Q: The target is a DUF4376 domain-containing protein from Nitrobacteraceae.

Target sequence: MHKYQLTTTDAVIRIVDGAQIPNDPANRDRAEYEAWLAAGGVPDAYVAPQIDLVAYAADQRWRKETRGIEIAGVPVATDDRSKQMIIGARLAANYDPDWSTQWVGADGSIYPIDATAIVAISDTVQAHVNDCFTTYAVVKADIDAGTITTTAEIDAAFAA

Starting binder: LFFSSSSDEEIRRAFRELFRLVQDEDSDDDEIEELLEELMERYKDDPKAQEYLRDMRRIFEPEKRRRRRRRRRQ

Modelled complex:
């Protein structure tokens, strides 16, 4: 029965309770480990942490989707609430072609926005969200196929 | 004489005020509900106004839940 696991250092982990045992000859737990080795004990090998690349890609898609976009000089917030308010403003503009408002941009500044502008903003935000999900679909297929294997490759795909 | 033009401006002004309240995180949720109910009754025979008011209520419902969660954390 294995009792200890190796680490990337000369410390070991006691499996039953997860204690990290330093390579310190004064440490009683270390002395017990060394006696176990001398008696023929074989520690488990170090196991590196696994990264779930699909979950990482999903998070990168969400971050790009929600970090805002600039549309005709207006920094438009694209978090979930801001997208809901854009839908509401488009509804108002559809009912009232003379509609206008003072819009709070992603930078906290106030921008005058009229009915024509909000329709364009709404369309551009929708396209941005669709592009994020399109990129995610390609990245996920490449992860599943083994042609993307690192977080750096995922970052590069969403950076374009 | 533009009775429909005057009526249209009143309804547009009311609907602008409704959206301004929905957009403002600090507005009173009960005031928004009361205004929605009032406008729905006032314009009950106007199908376009009813469509707008129903759509605005759909926008407001998740916002109301978000505001309640925010106040509980304060």
């Amino acid at each position: 029965m294995h009792k200890y696991q190796l680490t990337t250092t000369d410390a070991v982990i006691r499996i039953v309770d997860g204690a990290q045992i330093p390579n310190d000859p004064a440490n009683r737990d270390r002395a017990e480990y060394e006696a176990w080795l001398a008696a023929g004990g074989v520690p488990d090998a170090y196991v590196a942490p696994q990264i779930d690349l699909v979950a990482y890609a999903a998070d990168q898609r969400w971050r790009k989707e929600t970090r805002g976009i600039e549309i005709a000089g207006v920094p438009v917030a694209t978090d979930d609430r801001s997208k809901q308010m854009i839908i509401g403003a488009r509804l108002a503009a559809n009912y009232d072609p003379d509609w206008s408002t003072q819009w709070v941009g992603a930078d906290g500044s106030i921008y005058p926005i009229d009915a024509t502008a909000i329709v364009a903003i709404s369309d551009t935000v929708q396209a941005h969200v669709n592009d994020c999900f399109t990129t995610y679909a390609v990245v996920k297929a490449d992860i599943d196929a083994g042609t993307i294997t690192t977080t750096a490759e995922i970052d590069a795909a969403f950076a374009a | 004489l533009f009775f429909s033009s005057s009526s249209d401006e009143e309804i547009r002004r009311a609907f602008r005020e409704l959206f301004r309240l929905v957009q403002d995180e600090d507005s009173d949720d009960d005031e928004i509900e009361e205004l929605l109910e009032e406008l729905m009754e006032r314009y009950k025979d106007d199908p376009k106004a009813q469509e707008y008011l129903r759509d605005m209520r759909r926008i407001f419902e998740p916002e109301k839940r978000r505001r309640r969660r925010r106040r509980r954390r304060q």

A: All structures here, and all gains, losses and neutral effects, are computed rather than measured.

Q: The binder's Arg12 packs against the target's Asp96 and forms a salt bridge with it. Does Arg12Tyr leave binding intact?

A: No, it is predicted to impair binding, and the starting design stays. The mutant has no reliable pose, perhaps because tyrosine cannot supply the charge that pairs with Asp96.

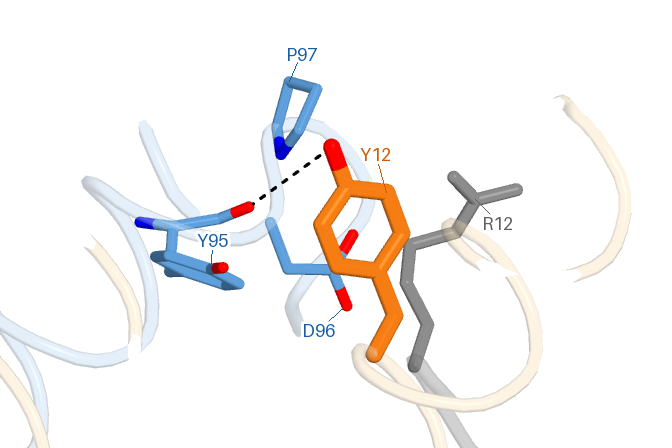
Arg12Tyr is shown near Tyr95, Asp96 and Pro97, with the old side chain gray, the new one orange and target residues blue. The close-ups each come from a single predicted structure, whose polar contacts are dashed; the text goes by what most predictions agree on, which may be fewer bonds.

Q: Does binding rise if that same partner of Asp96 undergoes Arg12Lys?

A: Yes, predicted binding rises sharply, making this the best design so far. Lysine keeps both the packing and the salt bridge. Its smaller charged tip may fit better, though the contacts do not explain so large a gain.

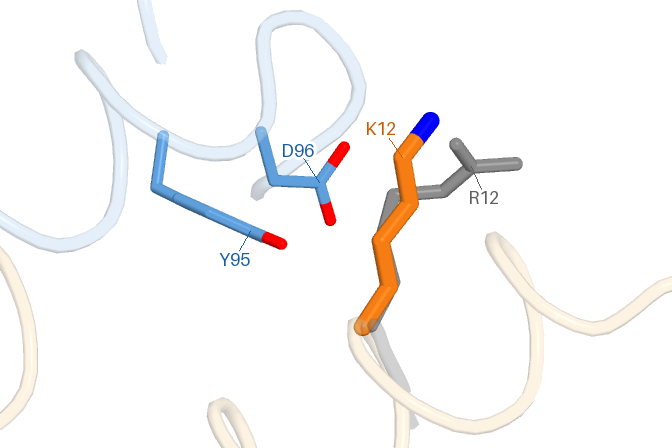
Arg12Lys is shown with the target's Tyr95 and Asp96.

Q: The binder's Ile11 and Lys48 pack on the target's Tyr95, while Arg66 lies against the target's like-charged Arg81. Is Ile11Ala + Lys48Arg + Arg66Trp bad news?

A: No, the prediction is good news, and all three edits carry forward. Ala11 only grazes Tyr95, but Arg48 packs on it and hydrogen-bonds to its backbone. Trp66 packs on Arg81, although the binder's Glu25 loses its salt bridge there. The new hydrogen bond and reduced repulsion may both help, but no edit can be credited alone.

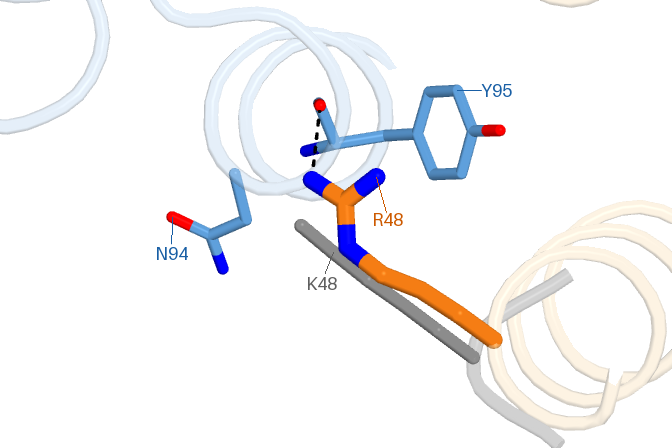
Lys48Arg is shown with the target's Asn94 and Tyr95.

Q: The binder's Arg16 forms a salt bridge with Asp96 and packs on the target's Trp99. Should Arg16His go into affinity maturation?

A: It is optional, since predicted binding seems unaffected, and Arg16 stays. Histidine still packs on Trp99 and hydrogen-bonds to Asp96, which apparently substitutes for the salt bridge.

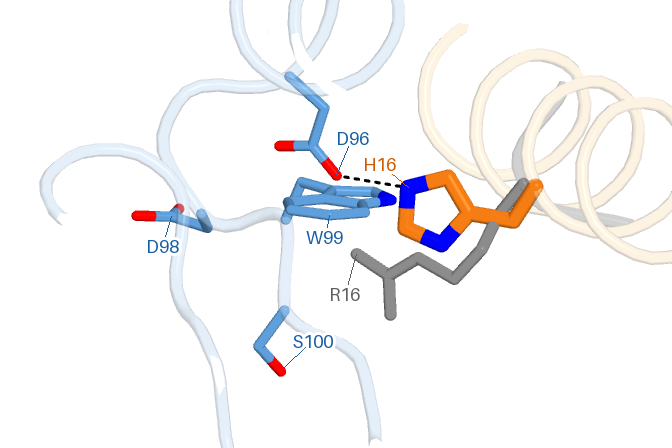
Arg16His is shown near the target's Asp96, Asp98 and Trp99.

Q: The binder's Ile59 packs on the target's Ile87, Gly88 and Leu91. Does Ile59Val leave binding intact?

A: Yes, it is essentially untouched in the model, so the edit is not adopted. The shorter valine keeps only the Gly88 contact, suggesting that the extra reach of isoleucine adds little.

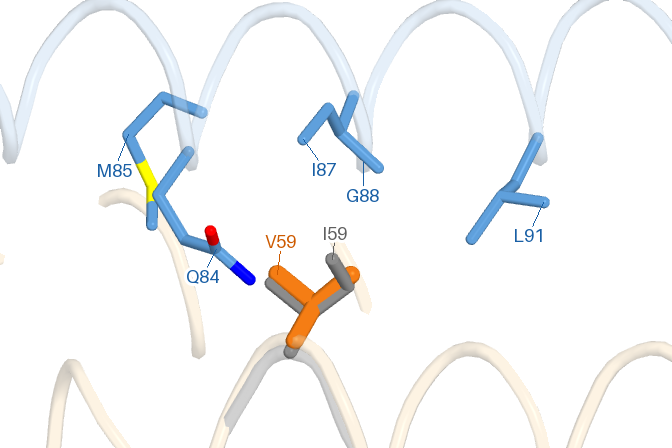
Ile59Val is shown near the target's Ile87, Gly88 and Leu91.

Q: The binder's Tyr52 rests on the target's Leu91, Ala92 and Tyr95. Does binding rise after Tyr52Phe?

A: No, predicted binding falls steeply, and Tyr52 stays. The ring now meets Gly88, Leu91 and Ala92 but leaves Tyr95, and the binder's Glu63 loses its salt bridge to Arg81. The hydroxyl may help seat the binder, though no hydrogen bond from it to the target is evident.

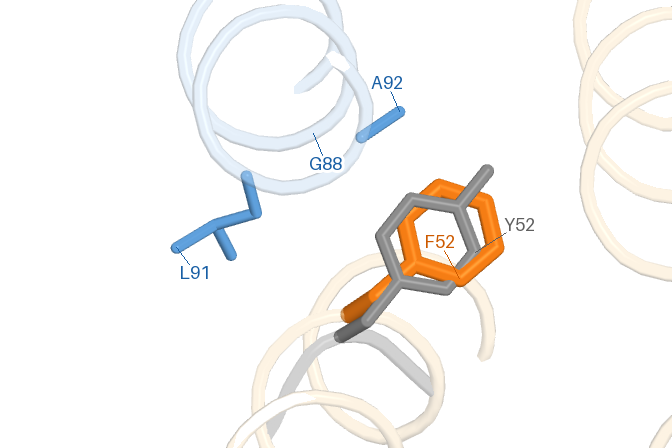
Tyr52Phe is shown near Gly88, Leu91 and Ala92, with the old binder overlaid on the new pose.

Q: The binder's Arg48 packs on Tyr95 and hydrogen-bonds to its backbone. Is Arg48Tyr bad news?

A: Yes, it is predicted to be very bad news, and Arg48 stays. No dependable pose emerges. A rigid ring probably cannot reach the backbone as the flexible arginine does.

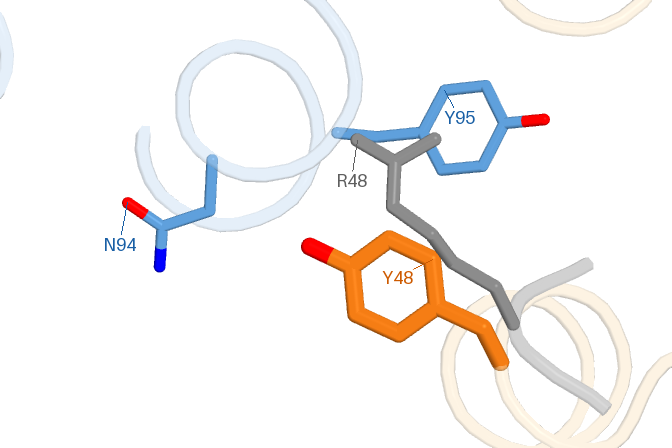
Arg48Tyr is overlaid on the earlier pose, beside Asn94 and Tyr95.

Q: In the binder, Leu35 has no steady target contact, Tyr52 sits on Leu91, Ala92 and Tyr95, and Glu63 pairs with Arg81 and packs on Met85. Should Leu35Phe + Tyr52Phe + Glu63Asp go into maturation?

A: No, it seems to undermine predicted binding severely and is dropped. Phe52 keeps its packing this time, but neither Phe35 nor Asp63 holds a target contact, and Trp66 leaves Arg81. Tyr52Phe is harmful alone, so the shorter acid need not be responsible.

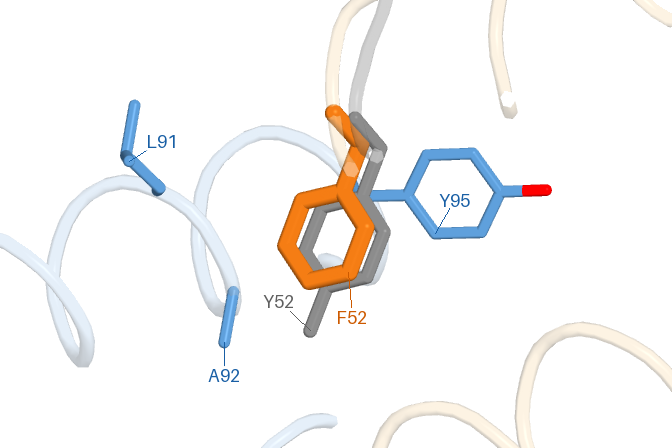
Tyr52Phe is shown with the target's Leu91, Ala92 and Tyr95.

Q: The binder's Asp8 brushes Tyr95, Glu51 has no steady target contact, and Glu63 meets Arg81 and Met85. Does Asp8Glu + Glu51Lys + Glu63Asp leave binding intact?

A: No, it impairs modelled binding and is set aside. None of the new residues steadily touches the target. Aspartate may be too short to reach Arg81, which pairs with Glu25 instead, but the other edits could contribute.

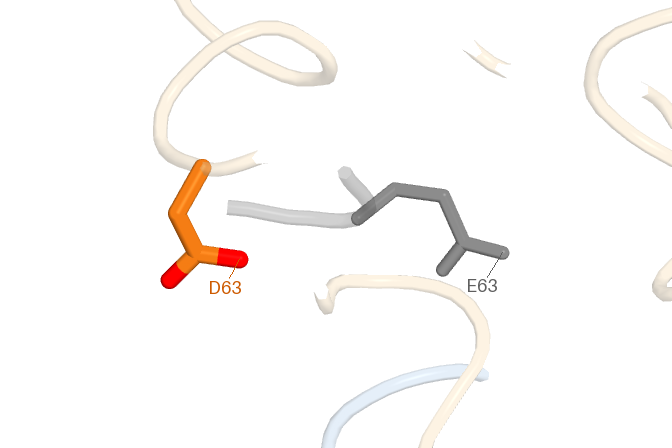
Glu63Asp is shown with the old binder overlaid on the new pose and no target residue close enough to draw.

Q: The binder's Val22 grazes Arg81 and Met85, Arg48 holds Tyr95, and Ile59 covers Ile87, Gly88 and Leu91. Does binding rise after Val22Ile + Arg48Gln + Ile59Phe?

A: No, it is predicted to fall sharply, and none is kept. The pose is uncertain. Glutamine may miss the Tyr95 backbone, or phenylalanine may crowd the target's helix.

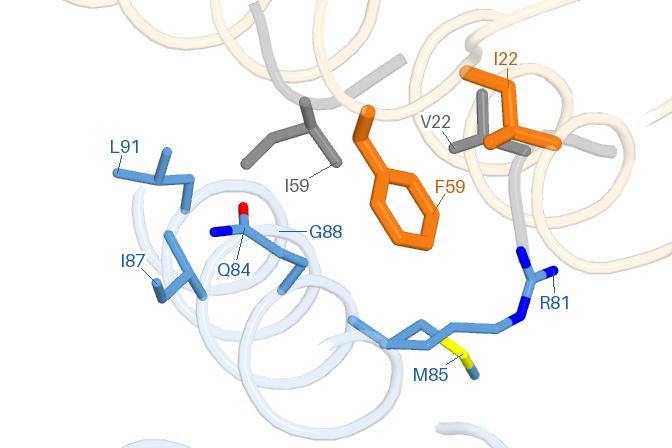
Ile59Phe and Val22Ile are shown near Arg81, Met85, Ile87, Gly88 and Leu91.

Q: Is Arg48Thr, at the residue that bonds to the backbone of Tyr95, bad news?

A: Yes, the predicted loss is large, so Arg48 remains. The mutant cannot be placed reliably. Threonine is probably too short, and together with the tyrosine result this suggests a need for a long, flexible hydrogen-bond donor.

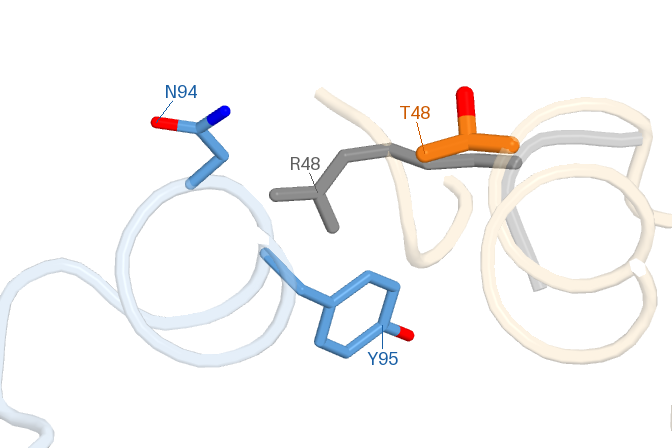
Arg48Thr is overlaid on the earlier pose, beside Asn94 and Tyr95.

Q: The binder's Lys12 pairs with Asp96 and, like Phe15, packs on Tyr95. Its Gln23 makes a backbone hydrogen bond with Arg81 and packs on Met85. Should Lys12Met + Phe15Ile + Gln23Glu go into maturation?

A: No, it seems to weaken predicted binding greatly and is discarded. There is no trustworthy pose to inspect. Losing the charge at 12 is a plausible cause, though it is not isolated here.

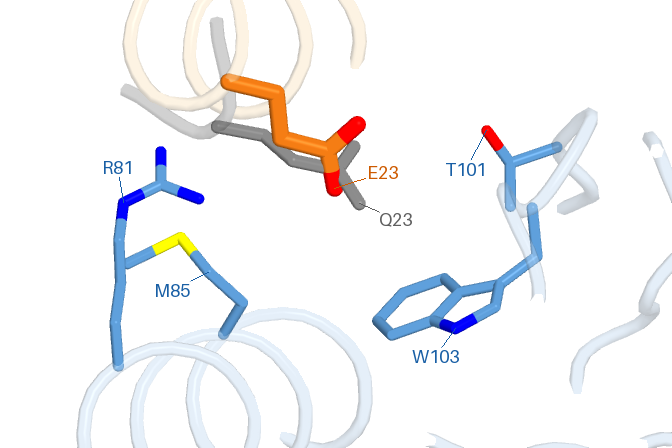
Gln23Glu is overlaid on the earlier pose, near Arg81, Met85, Thr101 and Trp103.

Q: Lys12 touches both Tyr95 and Asp96. Does reverting it with Lys12Arg leave binding intact?

A: No, modelled binding is badly impaired, and lysine stays. Arginine keeps the Asp96 salt bridge but no longer packs on Tyr95, and Arg48 loses its hydrogen bond there. Charge alone seems insufficient, and the bulkier tip may disturb this corner.

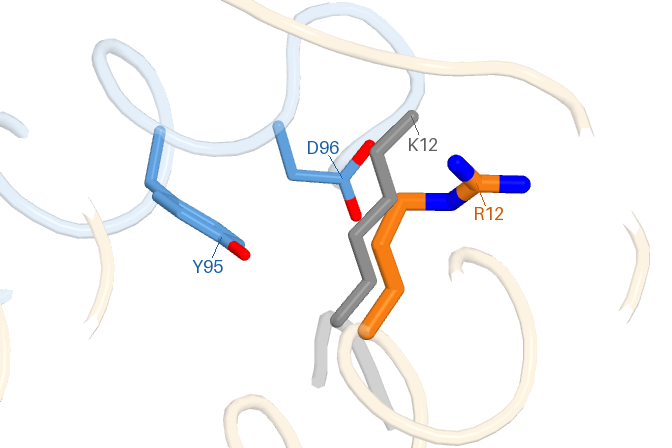
Lys12Arg is shown with the target's Tyr95 and Asp96.

Q: Glu25, in a binder loop, only skims Arg81. Does binding rise after Glu25Asp?

A: No, predicted binding drops steeply, so Glu25 stays. Asp25 gains a salt bridge to Arg81, but Glu63 loses Arg81 and Met85, and Ile59 loses Gly88. The new pairing may come at the expense of the binder's third helix.

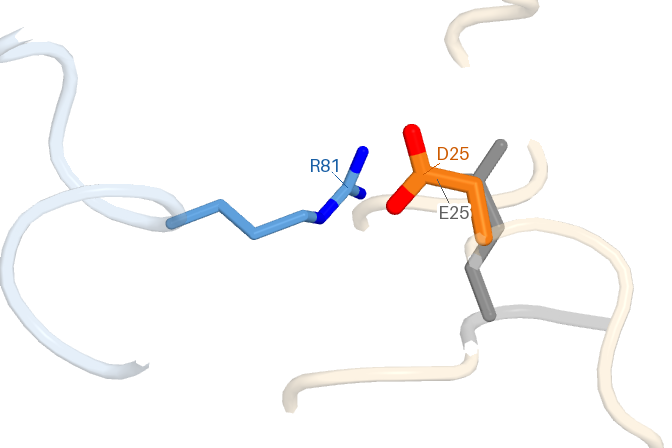
Glu25Asp is shown with the target's Arg81.

Q: The binder's Val22 lightly touches Arg81 and Met85, Glu63 engages both, and Arg48 holds Tyr95. Is Val22Met + Arg48Pro + Glu63Ser bad news?

A: Yes, very bad news in the prediction, and it is not kept. Met22 gains a backbone hydrogen bond with Arg81 and packs on Met85, but Pro48 and Ser63 hardly reach the target. Losing two polar anchors probably outweighs that gain, and proline may also strain the helix.

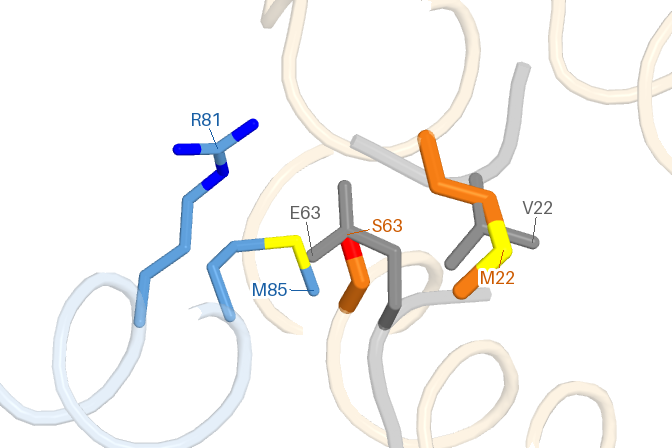
Val22Met and Glu63Ser are shown with the target's Arg81 and Met85.

Q: The binder's Asp8 brushes Tyr95, Phe15 packs on it, and Phe19 lies on Gly88, Ala89 and Trp99. Should Asp8Phe + Phe15His + Phe19Tyr go into maturation?

A: No, it seems to undermine predicted binding heavily, so nothing changes. The pose is unreliable. Polar groups at 15 and 19 may suit this largely nonpolar surface poorly, but the effects cannot be separated.

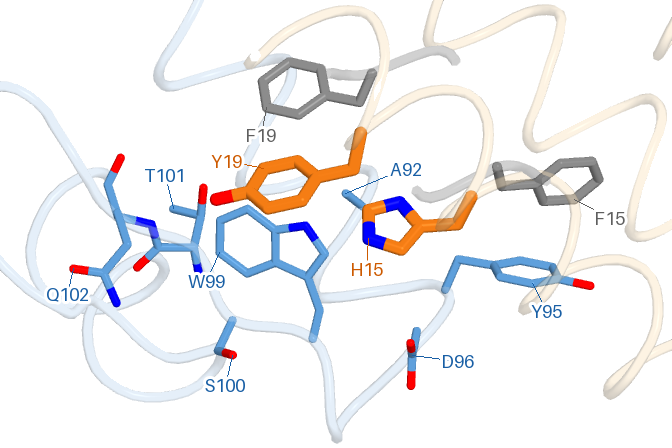
Phe19Tyr and Phe15His are overlaid on the earlier pose, near Ala92, Tyr95, Trp99 and Thr101.

Q: The binder's Phe15 and Tyr52 both touch Tyr95, Tyr52 also covers Leu91 and Ala92, and Pro62 grazes Gln84. Does Phe15Tyr + Tyr52Phe + Pro62Leu leave binding intact?

A: No, the computed loss is large, and the mutant is dropped. No convincing pose appears. Tyr52Phe alone could account for this, so it says little about the other edits.

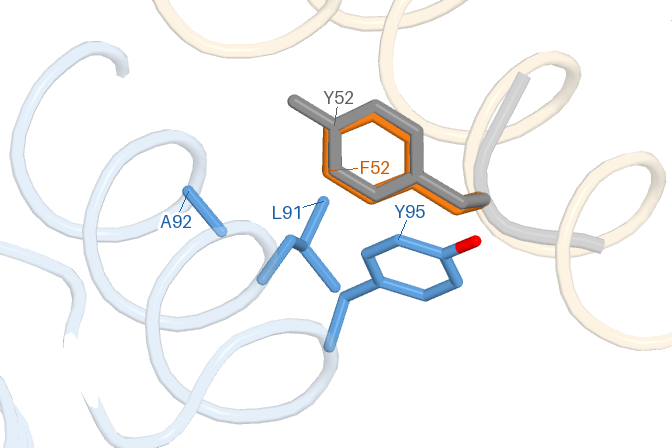
Tyr52Phe is shown beside the target's Leu91, Ala92 and Tyr95.

Q: The binder's Phe15 packs on Tyr95, Gln23 meets Arg81 and Met85, and Ile59 covers Ile87, Gly88 and Leu91. Does binding rise after Phe15Met + Gln23His + Ile59Val?

A: Yes, predicted binding rises, and this becomes the best design so far. Met15 keeps the Tyr95 contact. His23 hydrogen-bonds to the backbone of Met85 and packs on Met85, Gly88 and Trp103, while Val59 meets Gln84, Ile87 and Gly88. Glu25 now pairs with Arg81, and Glu63 keeps its own bridge. Ile59Val is neutral alone, so the broader contacts of His23 are an appealing explanation, but Met15 or the combination could be responsible.

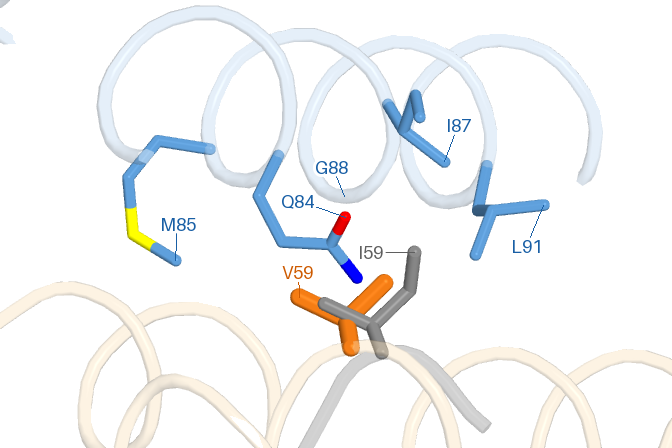
Ile59Val is shown near the target's Gln84, Ile87 and Gly88.

Q: The binder's Ser7 has no steady target contact, Met15 packs on Tyr95, and Glu63 engages Arg81 and Met85. Is Ser7Glu + Met15Phe + Glu63Asp bad news?

A: Yes, a large loss is predicted, and none of the edits is adopted. The pose is doubtful. Phe15 is tolerated in earlier designs, whereas every mutant with Asp63 fares worse, so the shortened acid is a suspect, although it is never tested alone.

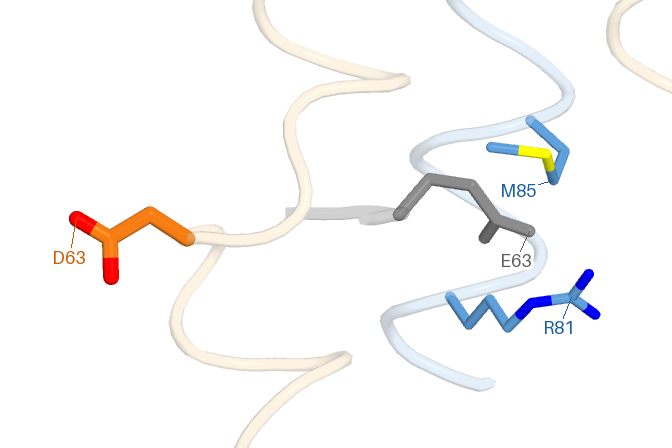
Glu63Asp is overlaid on the earlier pose, near Arg81 and Met85.

Q: Which design is best overall?

A: The one carrying Ile11Ala + Arg12Lys + Phe15Met + Gln23His + Lys48Arg + Ile59Val + Arg66Trp. It is predicted to bind far better than the start, with a confidently modelled interface.

Final binder: LFFSSSSDEEAKRAMRELFRLVHDEDSDDDEIEELLEELMERYKDDPRAQEYLRDMRRVFEPEKRWRRRRRRRQ

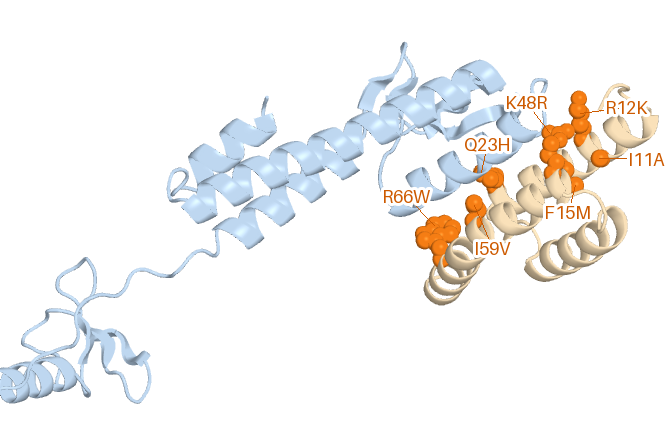
The whole final complex is shown with the target pale blue, the binder pale orange and the changed side chains as orange spheres.

Q: What does this target want from a binder?

A: Around the target's Tyr95 and Asp96, the predictions favor lysine at binder position 12, a long, flexible donor such as arginine at 48, and arginine or histidine at 16. Along the target's helix from Ile87 to Tyr95, they favor tyrosine at 52 and nonpolar packing from Met15, Phe19, Met56 and valine or isoleucine at 59. Near Arg81 and Met85, they favor glutamates at 25 and 63 and, on evidence from combined edits only, His23 and Trp66.

They argue against arginine or tyrosine at 12, short or rigid residues at 48, phenylalanine at 52, aspartate at 25 and, less certainly, a shorter side chain at 63. Even conservative swaps can be costly here, and a new salt bridge may not pay if it displaces existing contacts.